The most distinctive residue of this site is a serine at the start of a helix. In acyl carrier proteins, a serine in this setting carries the phosphopantetheine arm that holds the growing acyl chain. The target here is the acyl carrier protein from Nocardia tengchongensis, possibly one domain of it, and the binder is a 91-residue minibinder.

Target: MIAESVAAETVTRHLGAVLGIDPAAIDPGAALVALPGAESLRLMESLVRIEDELGVELIAQDEQLLMVRTVGDLVGLVVRTGAPA

Starting binder: MEEERERLERVVRRYILIFEVLVSLMIQKLELEAEQNGLDEEEARRKINILNGIKEAFIYKMREMYKEGKSIEEISRVFDEYKRLLVKTVQ

The two are predicted to dock like this:
């Protein structure tokens, strides 16, 4: 089970590190592809890093992952993936 | 031998899923750019159609390579080739 605050901190930290932006400035309502420096390859790398740190299989949730649009959507997926479906 | 075949299947599935996510993110970016008038809508649709075509070709190729028992190295090279096609399309 992953707490929402832990998921949010981890997601924003990896997005910030890969995209070169301040994690604290990342708006949960922001579309992932609209983030400064966002490129699809960089966003994919962020997903892999989040998977590795938290031990979750985000990419294996293909239907749910394809529905993710915003940072908050991604946080929600991480929380759900860390809990039994 | 059974373990090797299962490993190959997992690798192929992982590449297909990664490719699907990449294409989805690229399509989302094109749609955003068209909404913000930074890209013509007809051009965005053309690129989206091309991206979907590359995706379908990649998935077909991965499944064929799995059936043929290709090495992980060969599969990785094909992934890189198709990834470059995606990048070229959106540049």
């Amino acid at each position: 089970m992953i707490a929402e605050s832990v998921a949010a901190e981890t997601v924003t930290r990896h997005l910030g590190a890969v995209l070169g932006i301040d994690p604290a400035a990342i708006d949960p309502g922001a579309a992932l592809v609209a983030l400064p420096g966002a490129e699809s390859l960089r966003l994919m790398e962020s997903l892999v890093r989040i998977e590795d740190e938290l031990g979750v299989e985000l990419i294996a949730q293909d239907e749910q992952l394809l529905m993710v649009r915003t940072v908050g959507d991604l946080v929600g997926l991480v929380v759900r993936t860390g809990a039994p479906a | 031998m059974e373990e090797e075949r299962e490993r190959l299947e997992r690798v192929v599935r992982r590449y297909i899923l990664i490719f699907e996510v990449l294409v989805s993110l690229m399509i989302q970016k094109l749609e955003l750019e068209a909404e913000q008038n930074g890209l013509d809508e007809e051009e965005a649709r053309r690129k989206i159609n091309i991206l979907n075509g590359i995706k379908e070709a990649f998935i077909y190729k991965m499944r064929e390579m799995y059936k043929e028992g290709k090495s992980i190295e060969e599969i990785s090279r094909v992934f890189d080739e198709y990834k470059r096609l995606l990048v070229k399309t959106v540049q």

That serine is the target's S40. Around it lie greasy side chains (V33, L41, L43, M44, L47, I59, L65) and two acids, E51 and D62. The binder meets them almost entirely with its first helix, and K83 on its third helix adds a contact with L41. No complex here has been measured: the structures are computed, and each verdict on binding is a model's estimate of the interface.

The starting design is the first incumbent. Each mutant is built on the incumbent of the moment and compared with it.

The first mutant carries L22F. The binder's L22 sits mid-helix, against the target's S40, L41 and M44. With phenylalanine there, the mutant comes out far behind in the prediction, and the incumbent stays. The model gives no reliable placement for F22, so its contacts cannot be read. The larger, rigid ring may simply not fit where leucine does.

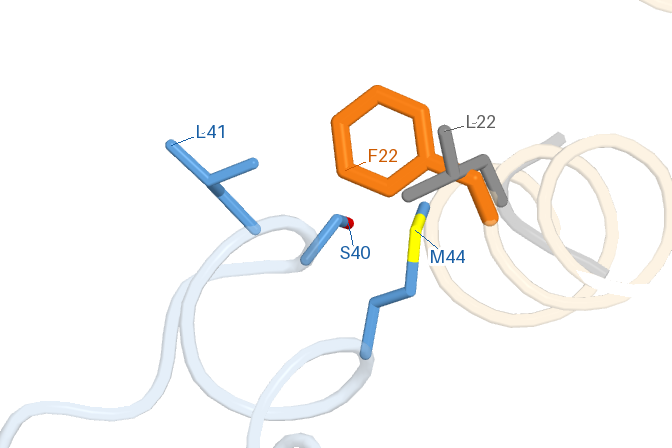
L22F on the binder, old side chain gray and new one orange, with the target's S40, L41 and M44 in blue. Here and below, any dashes link polar atoms that lie close in one sampled model; the text follows the consensus of the predictions, so the two can differ.

Next is K83M, on the binder's third helix, where the lysine lies against the target's L41. The prediction barely separates the two designs, and the incumbent is kept. M83 still rests on L41. Both side chains are long and flexible, which may be why the swap matters so little.

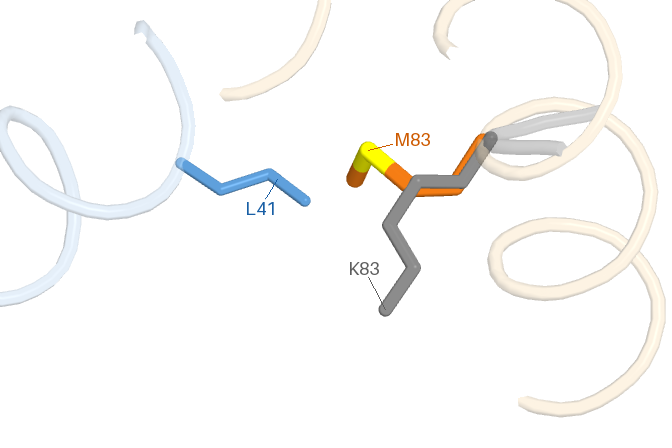
K83M on the binder, beside the target's L41.

The replacement Q28Y comes near the end of the interface helix, where the binder's Q28 touches the target's V33. The modelled interaction gets much weaker, so Q28 remains. Y28 has no dependable position in the model. A bulky ring in place of a slim amide is one plausible cause.

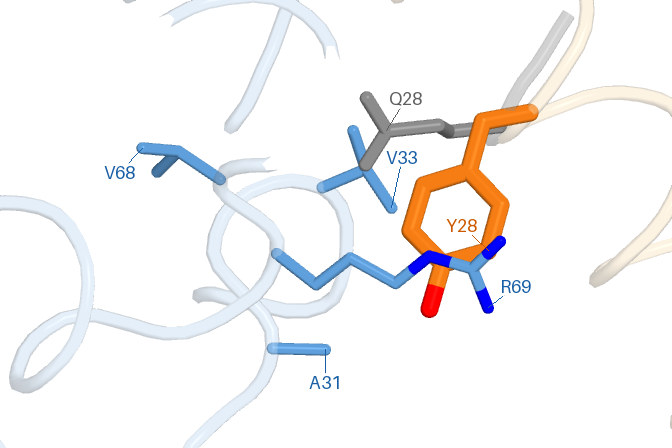
Q28Y on the binder, with the target's A31, V33, V68 and R69.

The same position then receives methionine, Q28M, again in place of the glutamine that touches the target's V33. This mutant also comes out behind, though by less than the tyrosine, and is not carried forward. The model is unsure where M28 goes. Methionine is about as long as glutamine, so the loss of the polar amide may matter here.

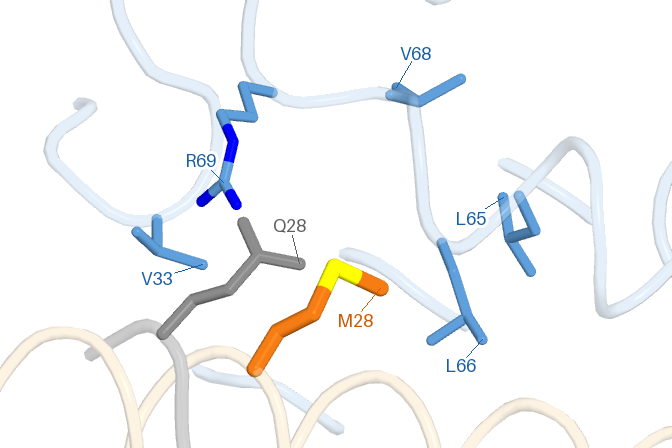
Q28M on the binder, with the target's V33, L65, L66, V68 and R69.

Three replacements now arrive together: I18L, L25A and Q28R. In the incumbent, the binder's I18 lies against the target's M44 and I59, L25 against S40 and L43, and Q28 against V33. The mutant falls far behind in the prediction and is dropped. None of the three new side chains is placed with confidence. L25A removes greasy bulk, which could hurt, but the three effects cannot be separated.

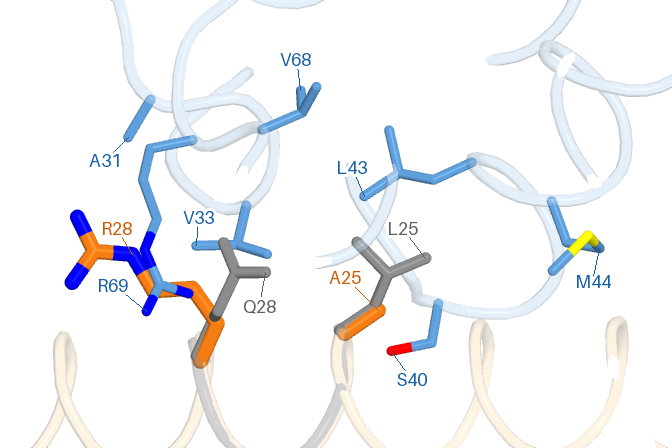
L25A and Q28R on the binder, laid onto the earlier design's pose, with the target's A31, V33, S40, L43, M44, V68 and R69.

At the early end of the contact helix, the binder's R14 forms a salt bridge with the target's E51. The replacement is R14G. The modelled interaction gets weaker, and the incumbent keeps its arginine. No trustworthy contacts can be read for G14, but glycine has no side chain with which to answer the acid, and that probably accounts for the loss.

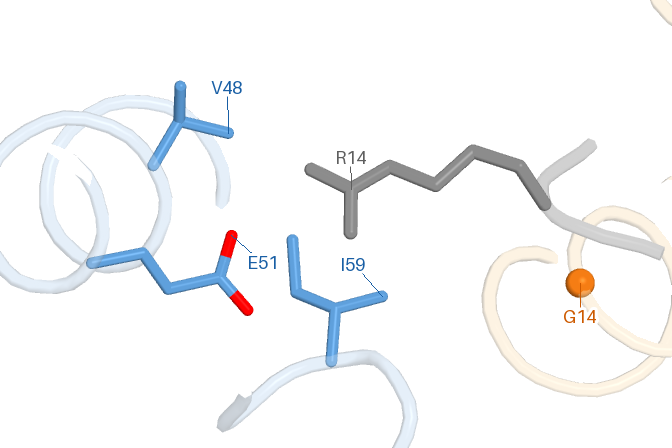
R14G on the binder, with the target's V48, E51 and I59.

L22K returns to the binder residue held against the target's S40, L41 and M44. The result is a large drop in the prediction, and L22 stays. K22 is not confidently positioned. A likely reason is that a charged side chain is costly to bury against leucine and methionine.

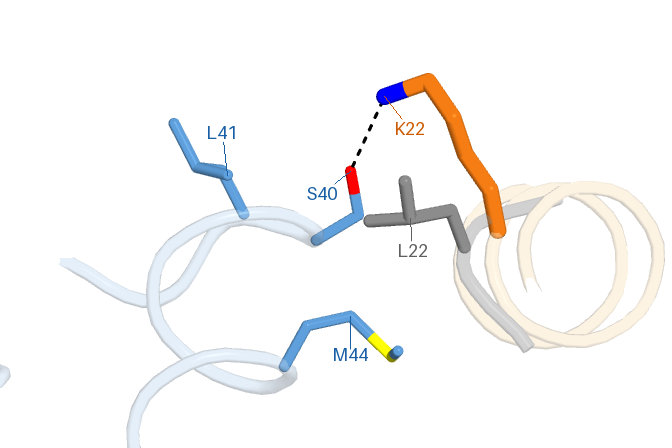
L22K on the binder, with the target's S40, L41 and M44.

L25I exchanges one greasy side chain for another of the same size, at the binder position facing the target's S40 and L43. The mutant comes out far behind, and the incumbent holds. The model cannot fix I25 in place, so the contacts offer no explanation. Size and greasiness are unchanged, so the side chain's shape may be what counts.

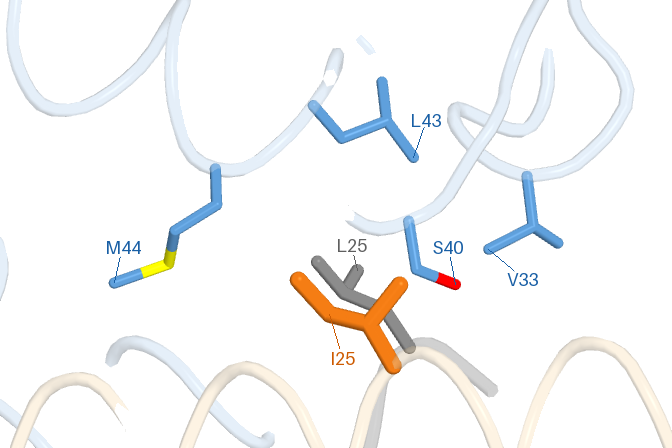
L25I on the binder, with the target's V33, S40, L43 and M44.

R14K keeps the positive charge at the binder position whose arginine pairs with the target's E51. Even so, the mutant comes out behind, and R14 is retained. K14 has no confident placement. Charge alone does not seem to be enough here, and arginine's larger charged group may suit the acid better.

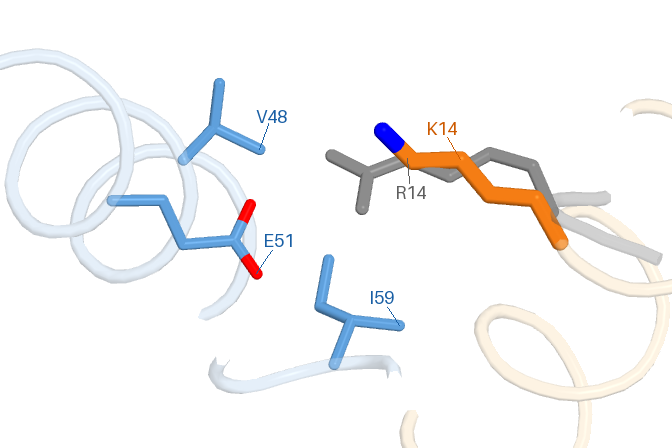
R14K on the binder, with the target's V48, E51 and I59.

L25F puts an aromatic ring at the binder position where leucine meets the target's S40 and L43. This mutant comes out ahead in the prediction and becomes the incumbent. F25 keeps both contacts and adds V33 and L47. The larger greasy surface probably helps by covering more of the target's greasy patch.

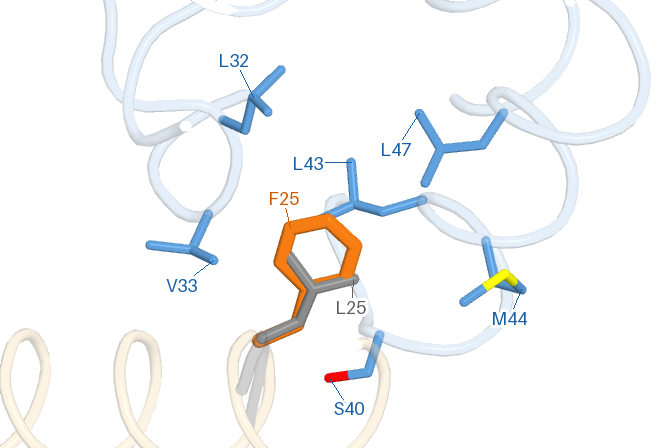
L25F on the binder, with the target's L32, V33, S40, L43, M44 and L47.

The following mutant combines L17G, F19L and E20K. In the incumbent, the binder's L17 lies against the target's I59, A60 and D62, F19 has no steady contact with the target, and E20 only grazes L66. The modelled interaction gets stronger, and all three replacements are carried forward. G17 keeps just a faint contact with I59, L19 still has no steady partner, and R14 loses its contact with I59. K20, however, forms a salt bridge with D62. Placing a positive charge near that acid is the likeliest source of the gain, though no single replacement can be credited.

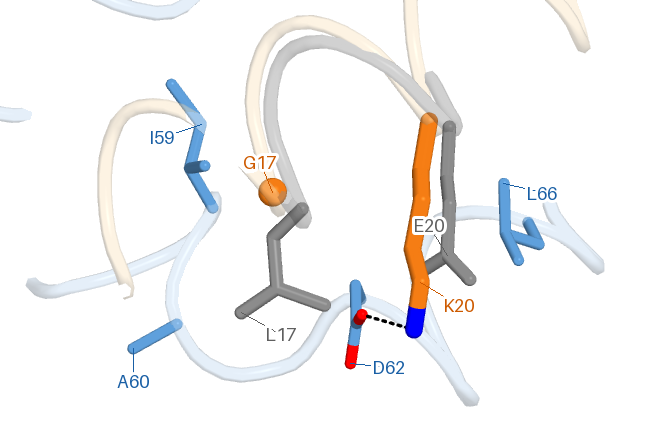
L17G and E20K on the binder, with the target's I59, A60, D62 and L66.

Another set of three follows: S24A, Q28K and L32I. Beforehand, the binder's S24 brushes the target's L66, Q28 touches V33 and R69, and L32 covers V33 and A34. The mutant comes out far behind, and the incumbent stands. There are gains: A24 sits more firmly on L66, and K28 keeps V33 while hydrogen-bonding to the backbone of L66 and V68. But I32 hardly reaches V33, and the neighboring K29 loses both its hydrogen bond to V33's backbone and its contact with that residue. Weaker cover over V33 may outweigh the gains, but the share of each replacement is unknown.

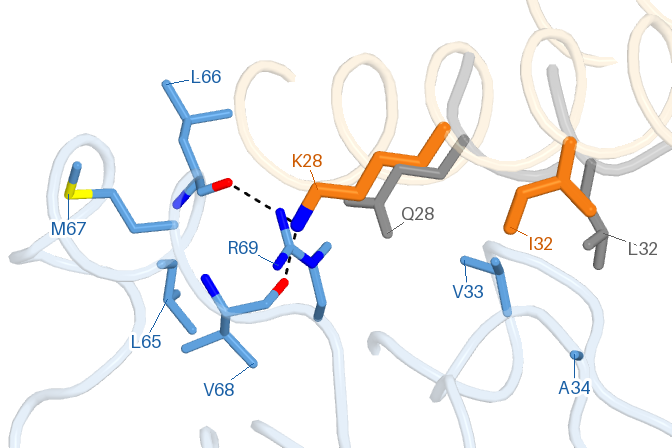
Q28K and L32I on the binder, with the target's V33, A34, L65, L66, M67, V68 and R69.

R14Y, L22Q and M26R are tried as one mutant. The binder's R14 pairs with the target's E51, L22 covers S40, L41 and M44, and M26 lies on S40 while its backbone hydrogen-bonds to it. The prediction drops sharply, and none of the three is kept. Y14 exchanges the salt bridge for a hydrogen bond to E51 and touches I59, and K20 gains a contact with D62. Against that, Q22 no longer reaches L41, R26 hardly meets S40, K83 leaves L41, and K29 loses its hydrogen bond to the backbone of A38. The polar Q22 is probably a poor match for this greasy surface, though the blame may be shared.

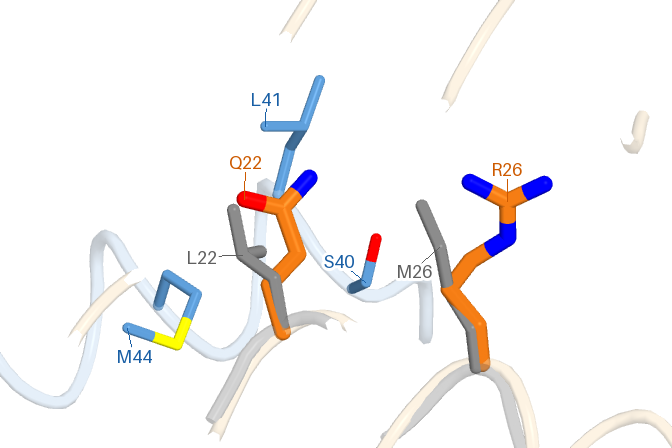
L22Q and M26R on the binder, with the target's S40, L41 and M44.

L32W enlarges the binder's last contact on this helix, where leucine covers the target's V33 and A34. The prediction is essentially level, and the incumbent is unchanged. W32 holds the same two residues, while F25 gives up its contact with V33. The extra aromatic surface may be offset by that loss.

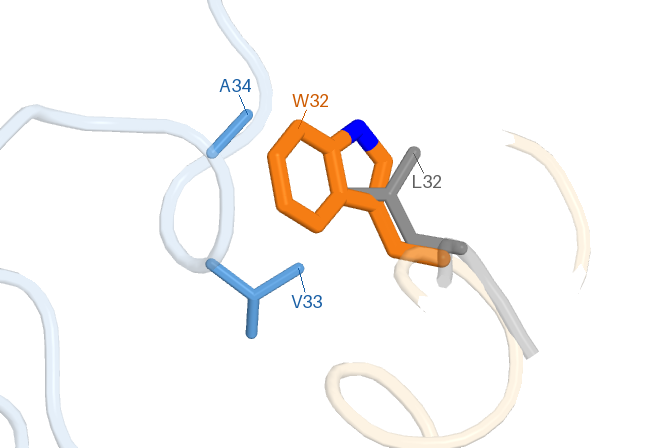
L32W on the binder, with the target's V33 and A34.

L32F offers a smaller ring at the same place, against the same V33 and A34 of the target. Again there is no real difference, and L32 stays. F32 keeps both contacts, and F25 again loses V33. The same trade seems to be at work.

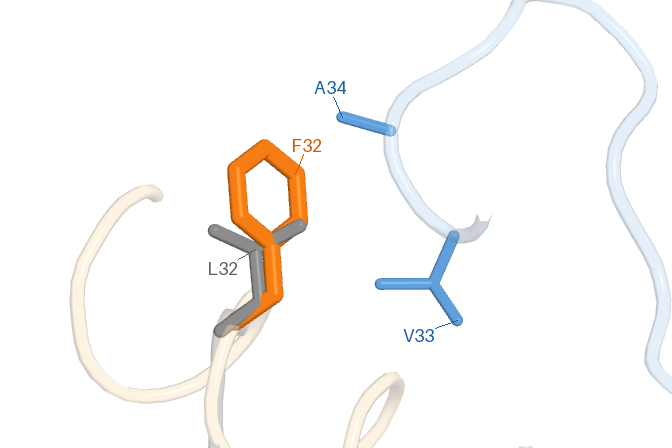
L32F on the binder, with the target's V33 and A34.

G17Y fills the binder position where glycine has only a faint contact with the target's I59. The mutant comes out far behind, and G17 remains. Yet Y17 lies against I59 and A60 and hydrogen-bonds to A60's backbone. The listed contacts do not explain this result; the bulk of the ring may carry a cost they do not show.

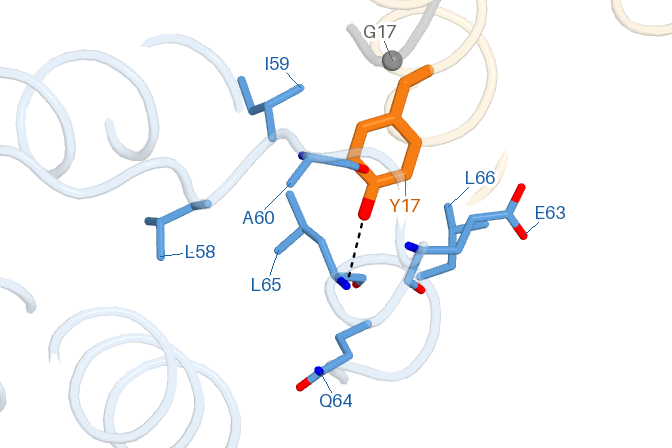
G17Y on the binder, with the target's L58, I59, A60, E63, Q64, L65 and L66.

M26D changes the binder residue that lies on the target's S40 and hydrogen-bonds to it through its backbone. The mutant comes out ahead in the prediction and takes over as the incumbent. D26 hydrogen-bonds to S40, while K29 loses its hydrogen bond to V33's backbone. A short, polar side chain probably suits the serine better than a long, greasy one.

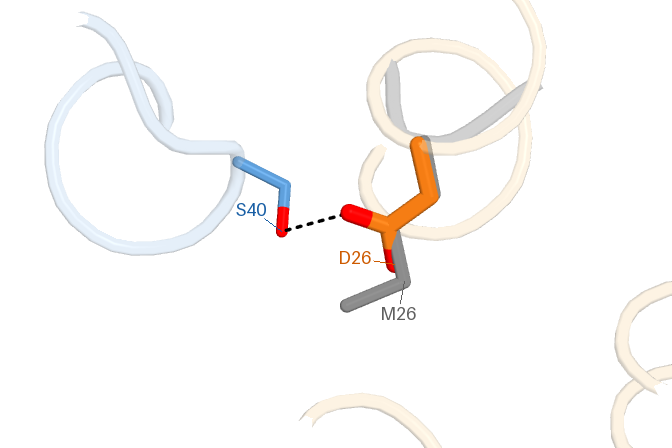
M26D on the binder, with the target's S40.

This last mutant is the best design overall, predicted to be far better than the start. It carries L17G, F19L, E20K, L25F and M26D.

Final binder: MEEERERLERVVRRYIGILKVLVSFDIQKLELEAEQNGLDEEEARRKINILNGIKEAFIYKMREMYKEGKSIEEISRVFDEYKRLLVKTVQ

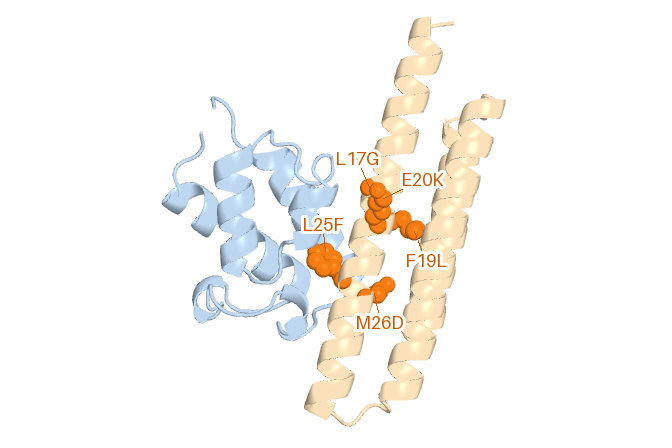
The whole final complex, target pale blue and binder pale orange, with the side chains that differ from the start as orange spheres.

What the predictions favor is one helix that matches greasy to greasy and charge to opposite charge. At its center, position 22 wants leucine against the target's S40, L41 and M44: phenylalanine and lysine both fail there, and glutamine fails in company. Position 25 favors phenylalanine, which spreads over V33, S40, L43 and L47, whereas isoleucine does badly and alanine sits in a failed trio. Position 26 favors aspartate beside S40.

At the edges, arginine at 14 is preferred for E51, and lysine is not an equal substitute. Lysine at 20 pairs with D62, although its benefit was seen only alongside two other changes. Glycine at 17 is favored over tyrosine, so extra contacts are not always a gain. Glutamine at 28 is best left alone: tyrosine and methionine both do worse, and arginine and lysine appear only in failed combinations.

Position 32 needs a greasy side chain over V33 and A34, but leucine, phenylalanine and tryptophan are predicted to serve about equally. Position 83 accepts lysine or methionine against L41. I18, V21 and K29 also contribute contacts, but none was tested alone, so their exact needs remain open. Above all, the predictions warn against placing charge at position 22, or bulk where a small or slim residue already fits.